Researcher: The target is a bacterial cobalamin adenosyltransferase: MTKTVQQTTLHWEAALTVARGALLKGQELGIRVAVAVMDRGGNLLAFARDPGAPFHSAKIAEDKATTSAGFGLPTKQWWPVLEGMNSPGLLAGIAAVPRMVVFGGGVPVYVGQDCIAGVGVSGGSEEEDEICARAGLAAAGLTADPG
The starting binder is a nanobody: EVQLVESGGGLVQAGDSLRLSCTASGRTSSIFAMAWFRQAPGKEREFVSVIIIMLDIIDYADSVRGRFSISADSAKNTVYLQMNSLKPEDTAVYYCAVPDPRKVTSLRKPEQYGHWGQGTQVTVSS

In silico complex, binder last:
Amino acid sequence: MTKTVQQTTLHWEAALTVARGALLKGQELGIRVAVAVMDRGGNLLAFARDPGAPFHSAKIAEDKATTSAGFGLPTKQWWPVLEGMNSPGLLAGIAAVPRMVVFGGGVPVYVGQDCIAGVGVSGGSEEEDEICARAGLAAAGLTADPG
Amino acid sequence: EVQLVESGGGLVQAGDSLRLSCTASGRTSSIFAMAWFRQAPGKEREFVSVIIIMLDIIDYADSVRGRFSISADSAKNTVYLQMNSLKPEDTAVYYCAVPDPRKVTSLRKPEQYGHWGQGTQVTVSS
């Protein structure tokens, strides 16, 4: 019986670089954002917030990061996946699942085929938030795409 | 680097049951869903069932709803397809698949899947 596993996780210095890069991209776009980087266990690795970001953006960014880290796909992809199942009860109930976000602004972090973390950004449009998240990854030499 | 191995196929009579299994190995940590598709001779690969593993969210093709059930054992990286009340039209090669997380927007479409098993034959004689 196998009793232990090894898992790759994101180094804290890289997580801080991601958060800073996402926030700087927000400034370039003219929006004020909160940025969260989470590992696959739901532990916060880095957080950065423009003081001008909307009040609720901090928690939303964390939830986007948690969702993308947990499932290994961008948060924007959830709505069409769930809608295609033609289950109105599911669509209504998914909003009540804690920390589940089904709209854009969260992306996973991949090393090869392994999802090791998630990045969430909140404060602009869904598209702008995802742009910031991906820019943060690029600043750290990371990718949201599996290899 | 994900490998999928199906088993449990065979020749059965109409009305019988079969249980298929699919075990994932390799780099499985990013698998959020596993699906079954089937391909009958001369036909396109068609959706059978899918499970979103950590949420136990399940979908079935209309042609199998009420007869087939999908389940997962995430500790073993295995999904099962229990096929009851089999009909000759269920005859096909059954494939296990996992979605491509880069592009997936529908779990019913085979082009949304990045890794496939080799398939297991199910033959239902009348």
Where do they meet?

Modeller: The site includes a largely hydrophobic helical surface on the target, with Phe71, Trp78, Val81 and Met85, along with polar Gln77 and nearby Leu73. Around it lie Arg40, Tyr110, Gln113 to Cys115, Asp145 and Pro146. All three CDR loops of the binder make contact. Numbering is sequential along each chain, not by an antibody scheme. The structures and effects here are a model's predictions, plausible but unverified by experiment.

Researcher: Take the starting binder as the reference. Do P101Q and V104M, both in CDR3, make it a better binder?

Modeller: No, a far worse one, by prediction. In the reference, the backbones of binder Pro101 and Val104 hydrogen-bond to target Gln77, and Pro101 rests against target Pro146. The variant cannot be placed reliably on the target, so there are no new contacts to interpret or to tell the mutations apart.

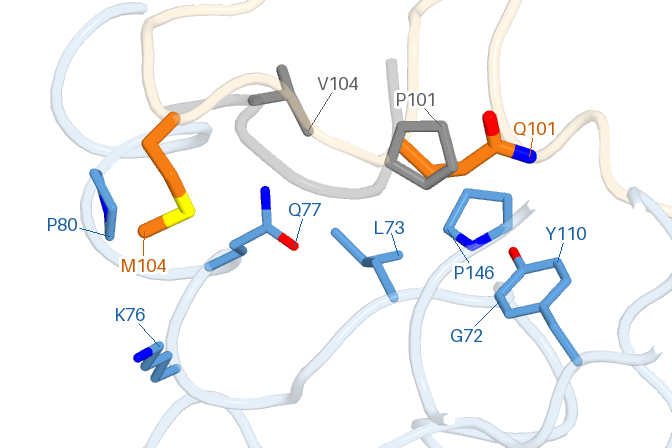
P101Q and V104M near target Gln77 and Pro146, with old side chains gray, new ones orange and target residues blue. Only one of the repeated predictions is pictured each time, with dashes for its possible hydrogen bonds; the discussion ignores those that don't recur across predictions.

Researcher: Is P101V alone expected to be affinity-enhancing or affinity-reducing?

Modeller: Expected to be enhancing. Val101 keeps proline's contacts with target Gln77 and Pro146 and adds one with Leu73, so a compact, branched side chain seems to suit this hydrophobic spot. Binder Ser29 also gains a hydrogen bond to the backbone of target Gln113. This variant becomes the reference.

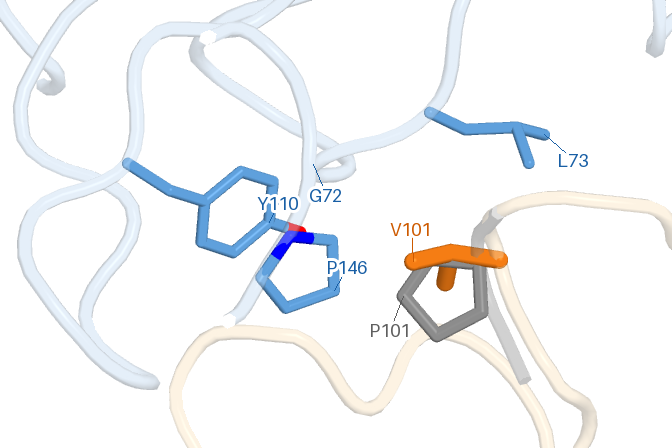
P101V beside target Leu73, Tyr110 and Pro146.

Researcher: Suppose someone put proline back with V101P and added V104A. Would that be an upgrade for binding?

Modeller: No, a large predicted downgrade. Pro101 gives up target Leu73 and Pro146, while Ala104 loses the hydrogen bond to Gln77 and only grazes that residue and Val81. Binder Leu55 also comes away from target Trp78. Either mutation could contribute.

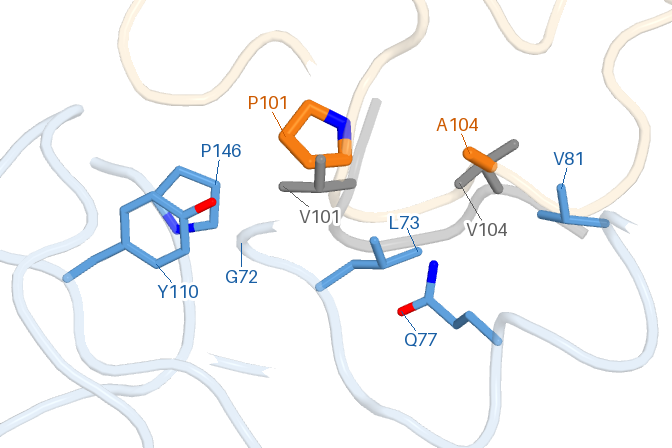
V101P and V104A near target Leu73, Gln77 and Val81.

Researcher: Would you expect V104M by itself to destabilise the complex?

Modeller: Yes, the complex is likely destabilised a great deal. Met104 lies against target Gln77, but valine's backbone hydrogen bond to it is gone. Over in CDR1, Ser29 loses its bonds to the backbone of target Gln113 and Cys115, and Ser30 leaves Tyr110. Valine's shape may hold the loop in a bonding position that flexible methionine does not maintain.

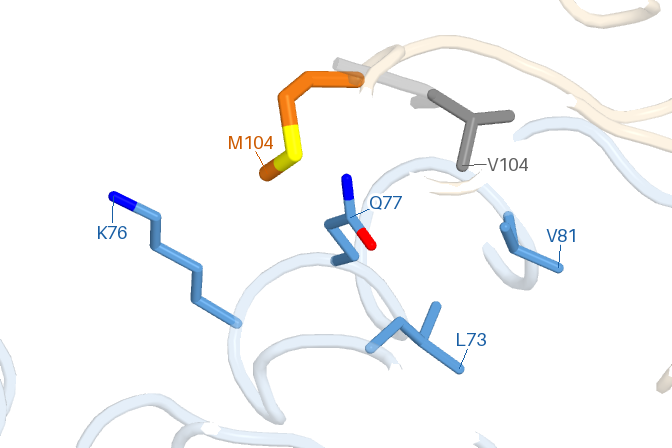
V104M beside target Gln77 and Val81.

Researcher: Do M54Q in CDR2 and K103I in CDR3 make this a better binder?

Modeller: Yes, they are predicted to. Met54 lay against target Phe71, whereas Gln54 uses its amide to hydrogen-bond to the backbone of Gly70. Binder position 103 only brushes Gln77, as lysine or isoleucine. The new bond is an appealing explanation, but the mutations come together, so neither can take the credit. Both pass into the reference.

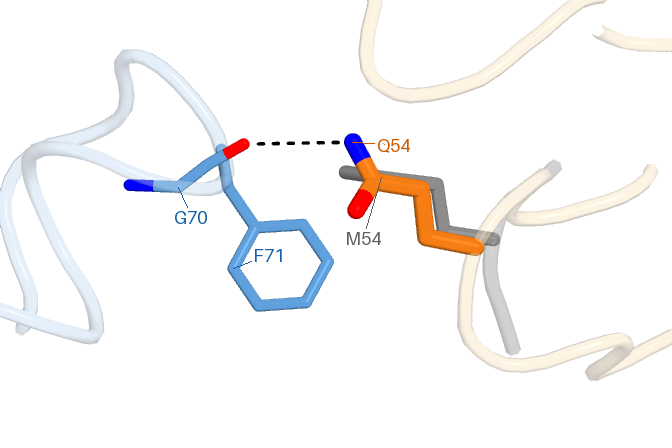
M54Q beside target Gly70 and Phe71.

Researcher: Is V104P expected to raise or lower affinity?

Modeller: Expected to lower it sharply. Pro104 touches target Pro80 but loses the bond to Gln77, plausibly because proline has no backbone NH and restricts the loop's shape. Binder Ile57 gains target Ile94, but Thr105 leaves Pro80, Leu55 leaves Trp78, and Ser29 loses its bond to Cys115.

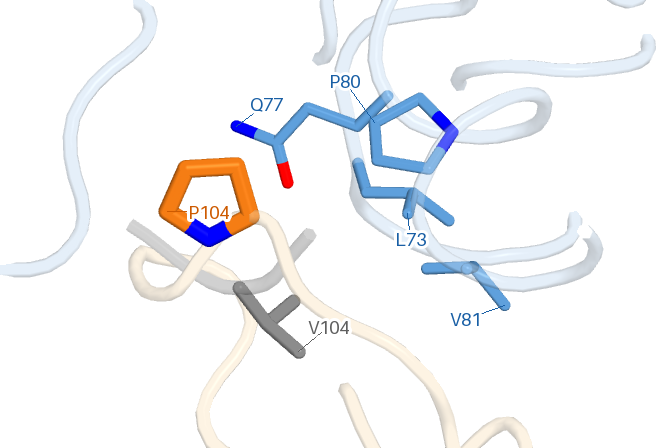
V104P near target Gln77, Pro80 and Val81.

Researcher: Suppose someone swapped in S30G in CDR1 and H115L in CDR3. Would that be an upgrade?

Modeller: Yes, a predicted upgrade. Ser30 sat against target Tyr110, which Gly30 only skims, and binder position 115 has no lasting target contact either way. The gains are elsewhere. The backbone of framework Val2 hydrogen-bonds to target Gln113, Ser29 settles against Arg40, and Arg27 shifts its packing from Gln113 to Asp114. Glycine may let CDR1 seat more closely, though its effect is not separated from leucine's. The reference takes both.

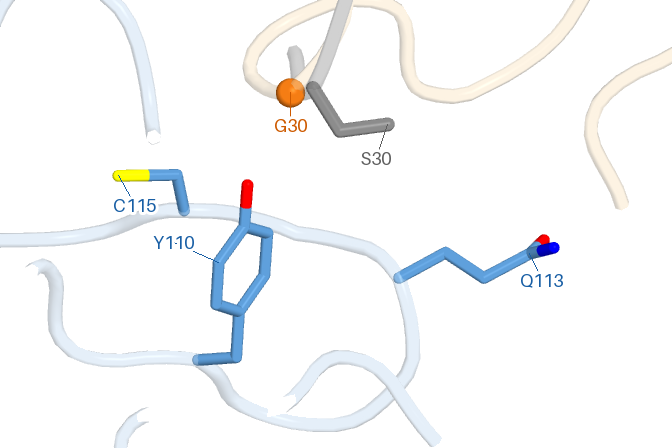
S30G near target Tyr110, Gln113 and Cys115.

Researcher: Would you expect I103N to destabilise the complex?

Modeller: Yes, it is likely destabilised. Isoleucine and asparagine both make only glancing contact with target Gln77, so the contacts do not explain the loss.

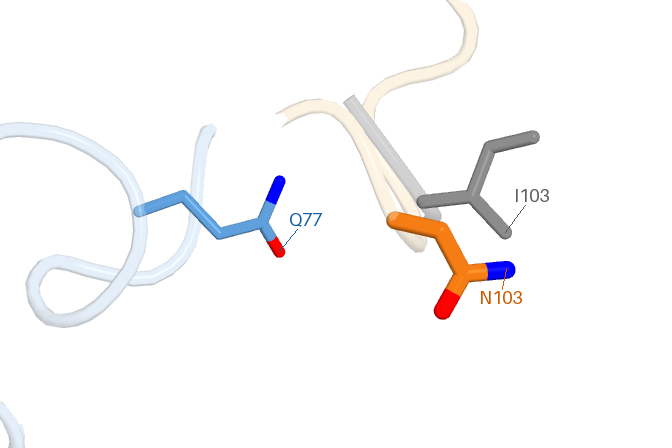
I103N beside target Gln77.

Researcher: Do R27H and F32Y, both in CDR1, improve the binder?

Modeller: No, the prediction is a far worse one. His27 touches target Gln113 and hydrogen-bonds to Asp114, but being mostly uncharged, it does not replace arginine's salt bridge there. Tyr32 keeps phenylalanine's contacts with target Phe71, Leu73 and Trp78, while bringing a hydroxyl into hydrophobic surroundings. Binder Val2, Gln54 and Leu55 also lose contacts with Gln113, Phe71 and Trp78, respectively. Either mutation could be responsible.

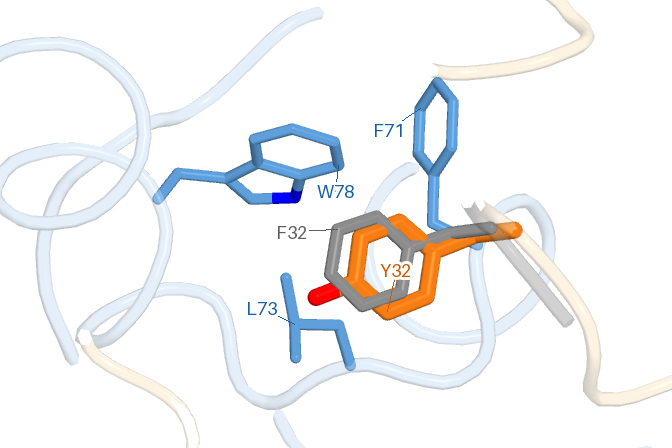
F32Y among target Phe71, Leu73 and Trp78.

Researcher: Is V101L expected to be affinity-enhancing or affinity-reducing?

Modeller: Expected to be strongly reducing. In the current reference, Val101 touches target Leu73, Tyr110 and Pro146. Leucine keeps Pro146 and the backbone bond to Gln77, but loses Leu73 and Tyr110. Binder Val2 also loses Gln113, and Ser29 its packing against Arg40. Both side chains are hydrophobic, so the difference is probably shape, with valine shorter and branched nearer the backbone.

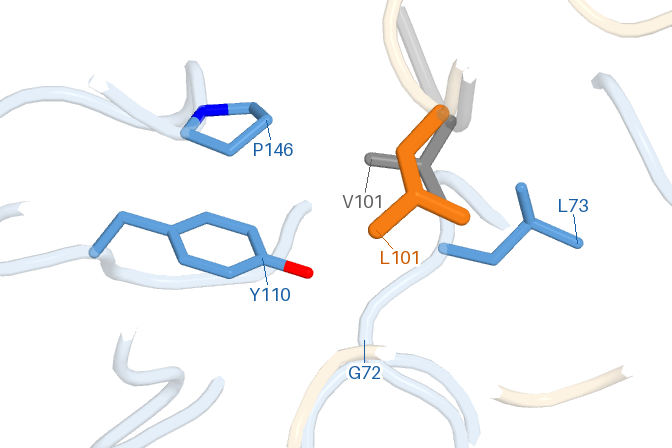
V101L beside target Leu73, Tyr110 and Pro146.

Researcher: Suppose F32M came in with L55W, in CDR2. Would binding be upgraded?

Modeller: No, the model predicts a steep downgrade. Met32 retains target Leu73 and Trp78 but loses Phe71. Trp55 keeps Phe71 and trades Trp78 for Val97 and Met100. Binder Ile52 picks up Phe71 and Ser29 gains a backbone bond to Asp114, but the Arg27 salt bridge and the Val2 bond disappear. Together, the mutations seem to rearrange the hydrophobic centre at the expense of the polar edge.

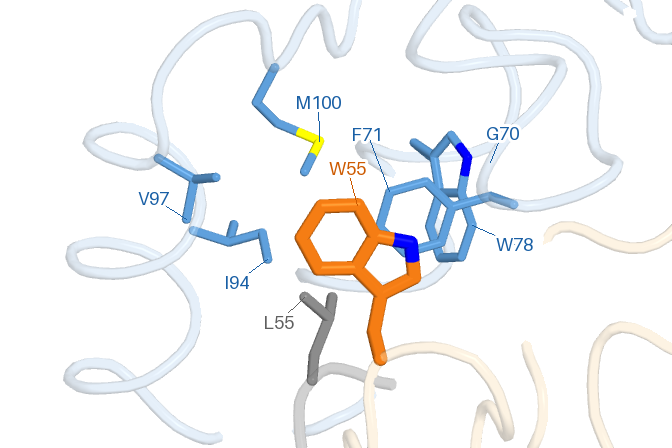
L55W near target Phe71, Trp78, Val97 and Met100.

Researcher: Would you expect T105F and L107Y, in CDR3, to destabilise the complex?

Modeller: Yes, likely by a lot. Thr105 sat against target Pro80 and shared a backbone-to-backbone hydrogen bond with Val81, whereas Phe105 merely leans on Val81. Tyr107 leaves leucine's place against Val81 to touch Gly84 and Met85 and bond to their backbone. Meanwhile binder Val104 loses its Gln77 bond and Phe32 loses Trp78. The bulkier pair may push the loop out of position.

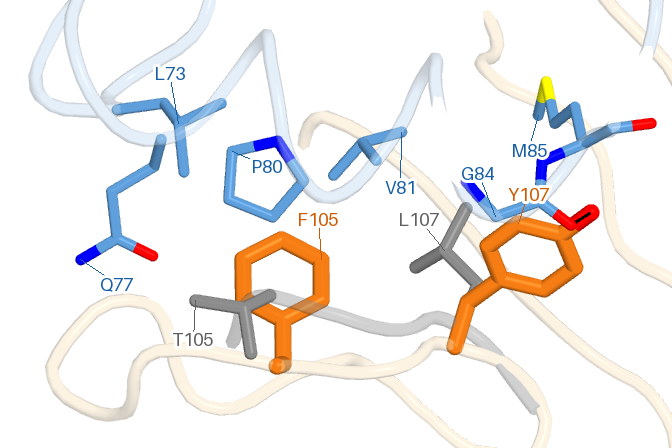
T105F and L107Y near target Pro80, Val81, Gly84 and Met85.

Researcher: Do F32R and R102M, in CDR1 and CDR3, make a better binder?

Modeller: No, a much worse one is predicted. Phe32 nestled among target Phe71, Leu73 and Trp78, and Arg102 lay against Asp145 and Pro146. The model finds no dependable arrangement for the variant. Putting a charge in a hydrophobic patch and removing one beside an aspartate could both be costly, but that is inference from chemistry alone.

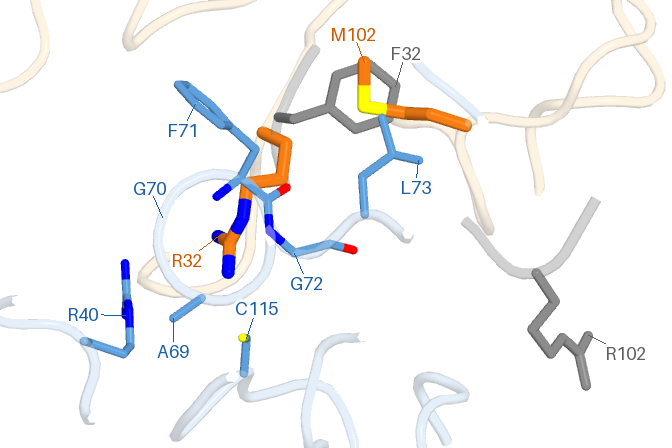
F32R and R102M, with target residues including Arg40, Phe71 and Leu73.

Researcher: Are S29Q and F32I, in CDR1, expected to enhance or reduce affinity?

Modeller: Expected to reduce it. Ser29 hydrogen-bonds to target Asp114 and the backbone of Cys115, and through its own backbone to Arg40. Gln29 still touches Arg40 and Asp114 but keeps only the Cys115 bond. Ile32 holds Phe71 and Leu73 without reaching Trp78. Binder Val2 also loses Gln113, and Val101 loses Tyr110. Both new side chains appear to fit less well, though their shares are unknown.

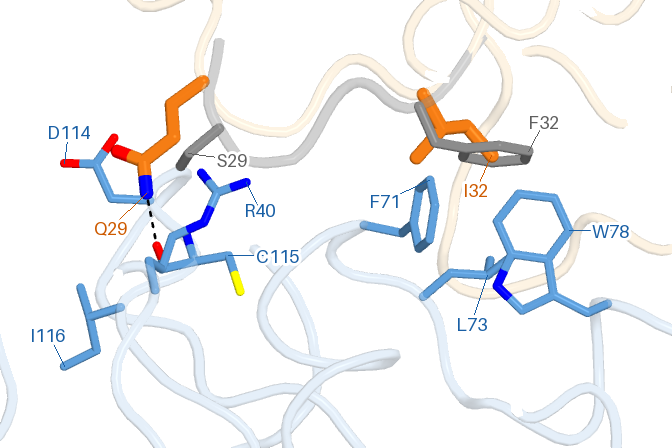
S29Q and F32I near target Arg40, Phe71, Trp78, Asp114 and Cys115.

Researcher: Suppose someone made only S29Y. Would that be an upgrade?

Modeller: No, a predicted downgrade. Tyr29 rests against target Arg40 but makes none of serine's hydrogen bonds. As with glutamine, the larger side chain probably cannot sit where serine's small hydroxyl does.

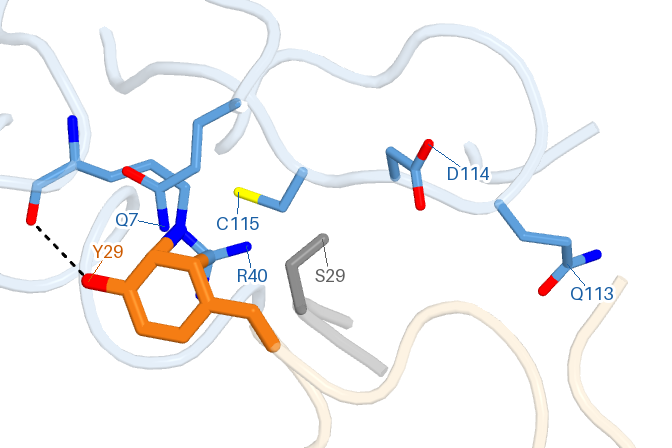
S29Y near target Arg40, Asp114 and Cys115.

Researcher: Which design comes out best overall?

Modeller: The one carrying S30G, M54Q, P101V, K103I and H115L. It is predicted to bind far better than the starting nanobody, with a confidently modelled interface.
Its sequence is: EVQLVESGGGLVQAGDSLRLSCTASGRTSGIFAMAWFRQAPGKEREFVSVIIIQLDIIDYADSVRGRFSISADSAKNTVYLQMNSLKPEDTAVYYCAVPDVRIVTSLRKPEQYGLWGQGTQVTVSS

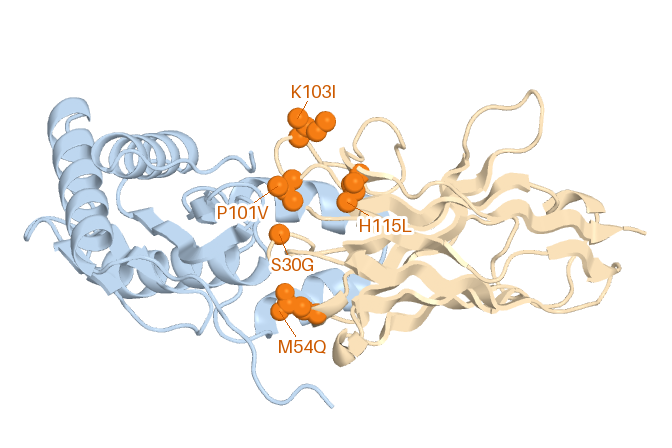
The final complex, with the target pale blue, the binder pale orange and side chains that differ from the start as orange spheres.

Researcher: What does this target want from a binder?

Modeller: The predictions favor a hydrophobic centre bordered by well-placed polar contacts. Binder Phe32, Ile52, Leu55 and Ile57 cover the surface formed by target Phe71, Leu73, Trp78, Met85 and Leu90. Every variant replacing Phe32 fares worse, although each carries a second mutation.

In CDR3, they favor valine at 101, fitted against target Leu73, Tyr110 and Pro146, and valine at 104, with its backbone bonded to Gln77. Binder Thr105 and Leu107 sit along the Pro80–Val81 stretch, and Arg102 meets Asp145 and Pro146. Isoleucine does better than asparagine at 103, for no evident reason.

At the edge, the favored design has a small, polar Ser29 among target Arg40, Asp114 and Cys115, a positive Arg27 paired with Asp114, and Gln54 bonded to Gly70. Binder Gln54, Gly30 and Leu115 each appear only as part of a successful pair.

The predictions argue against larger side chains at binder positions 29 and 101, methionine or proline at 104, and aromatics at 105 and 107 together. Here, new contacts tend not to make up for losing the hydrogen bonds that hold the loops against the target.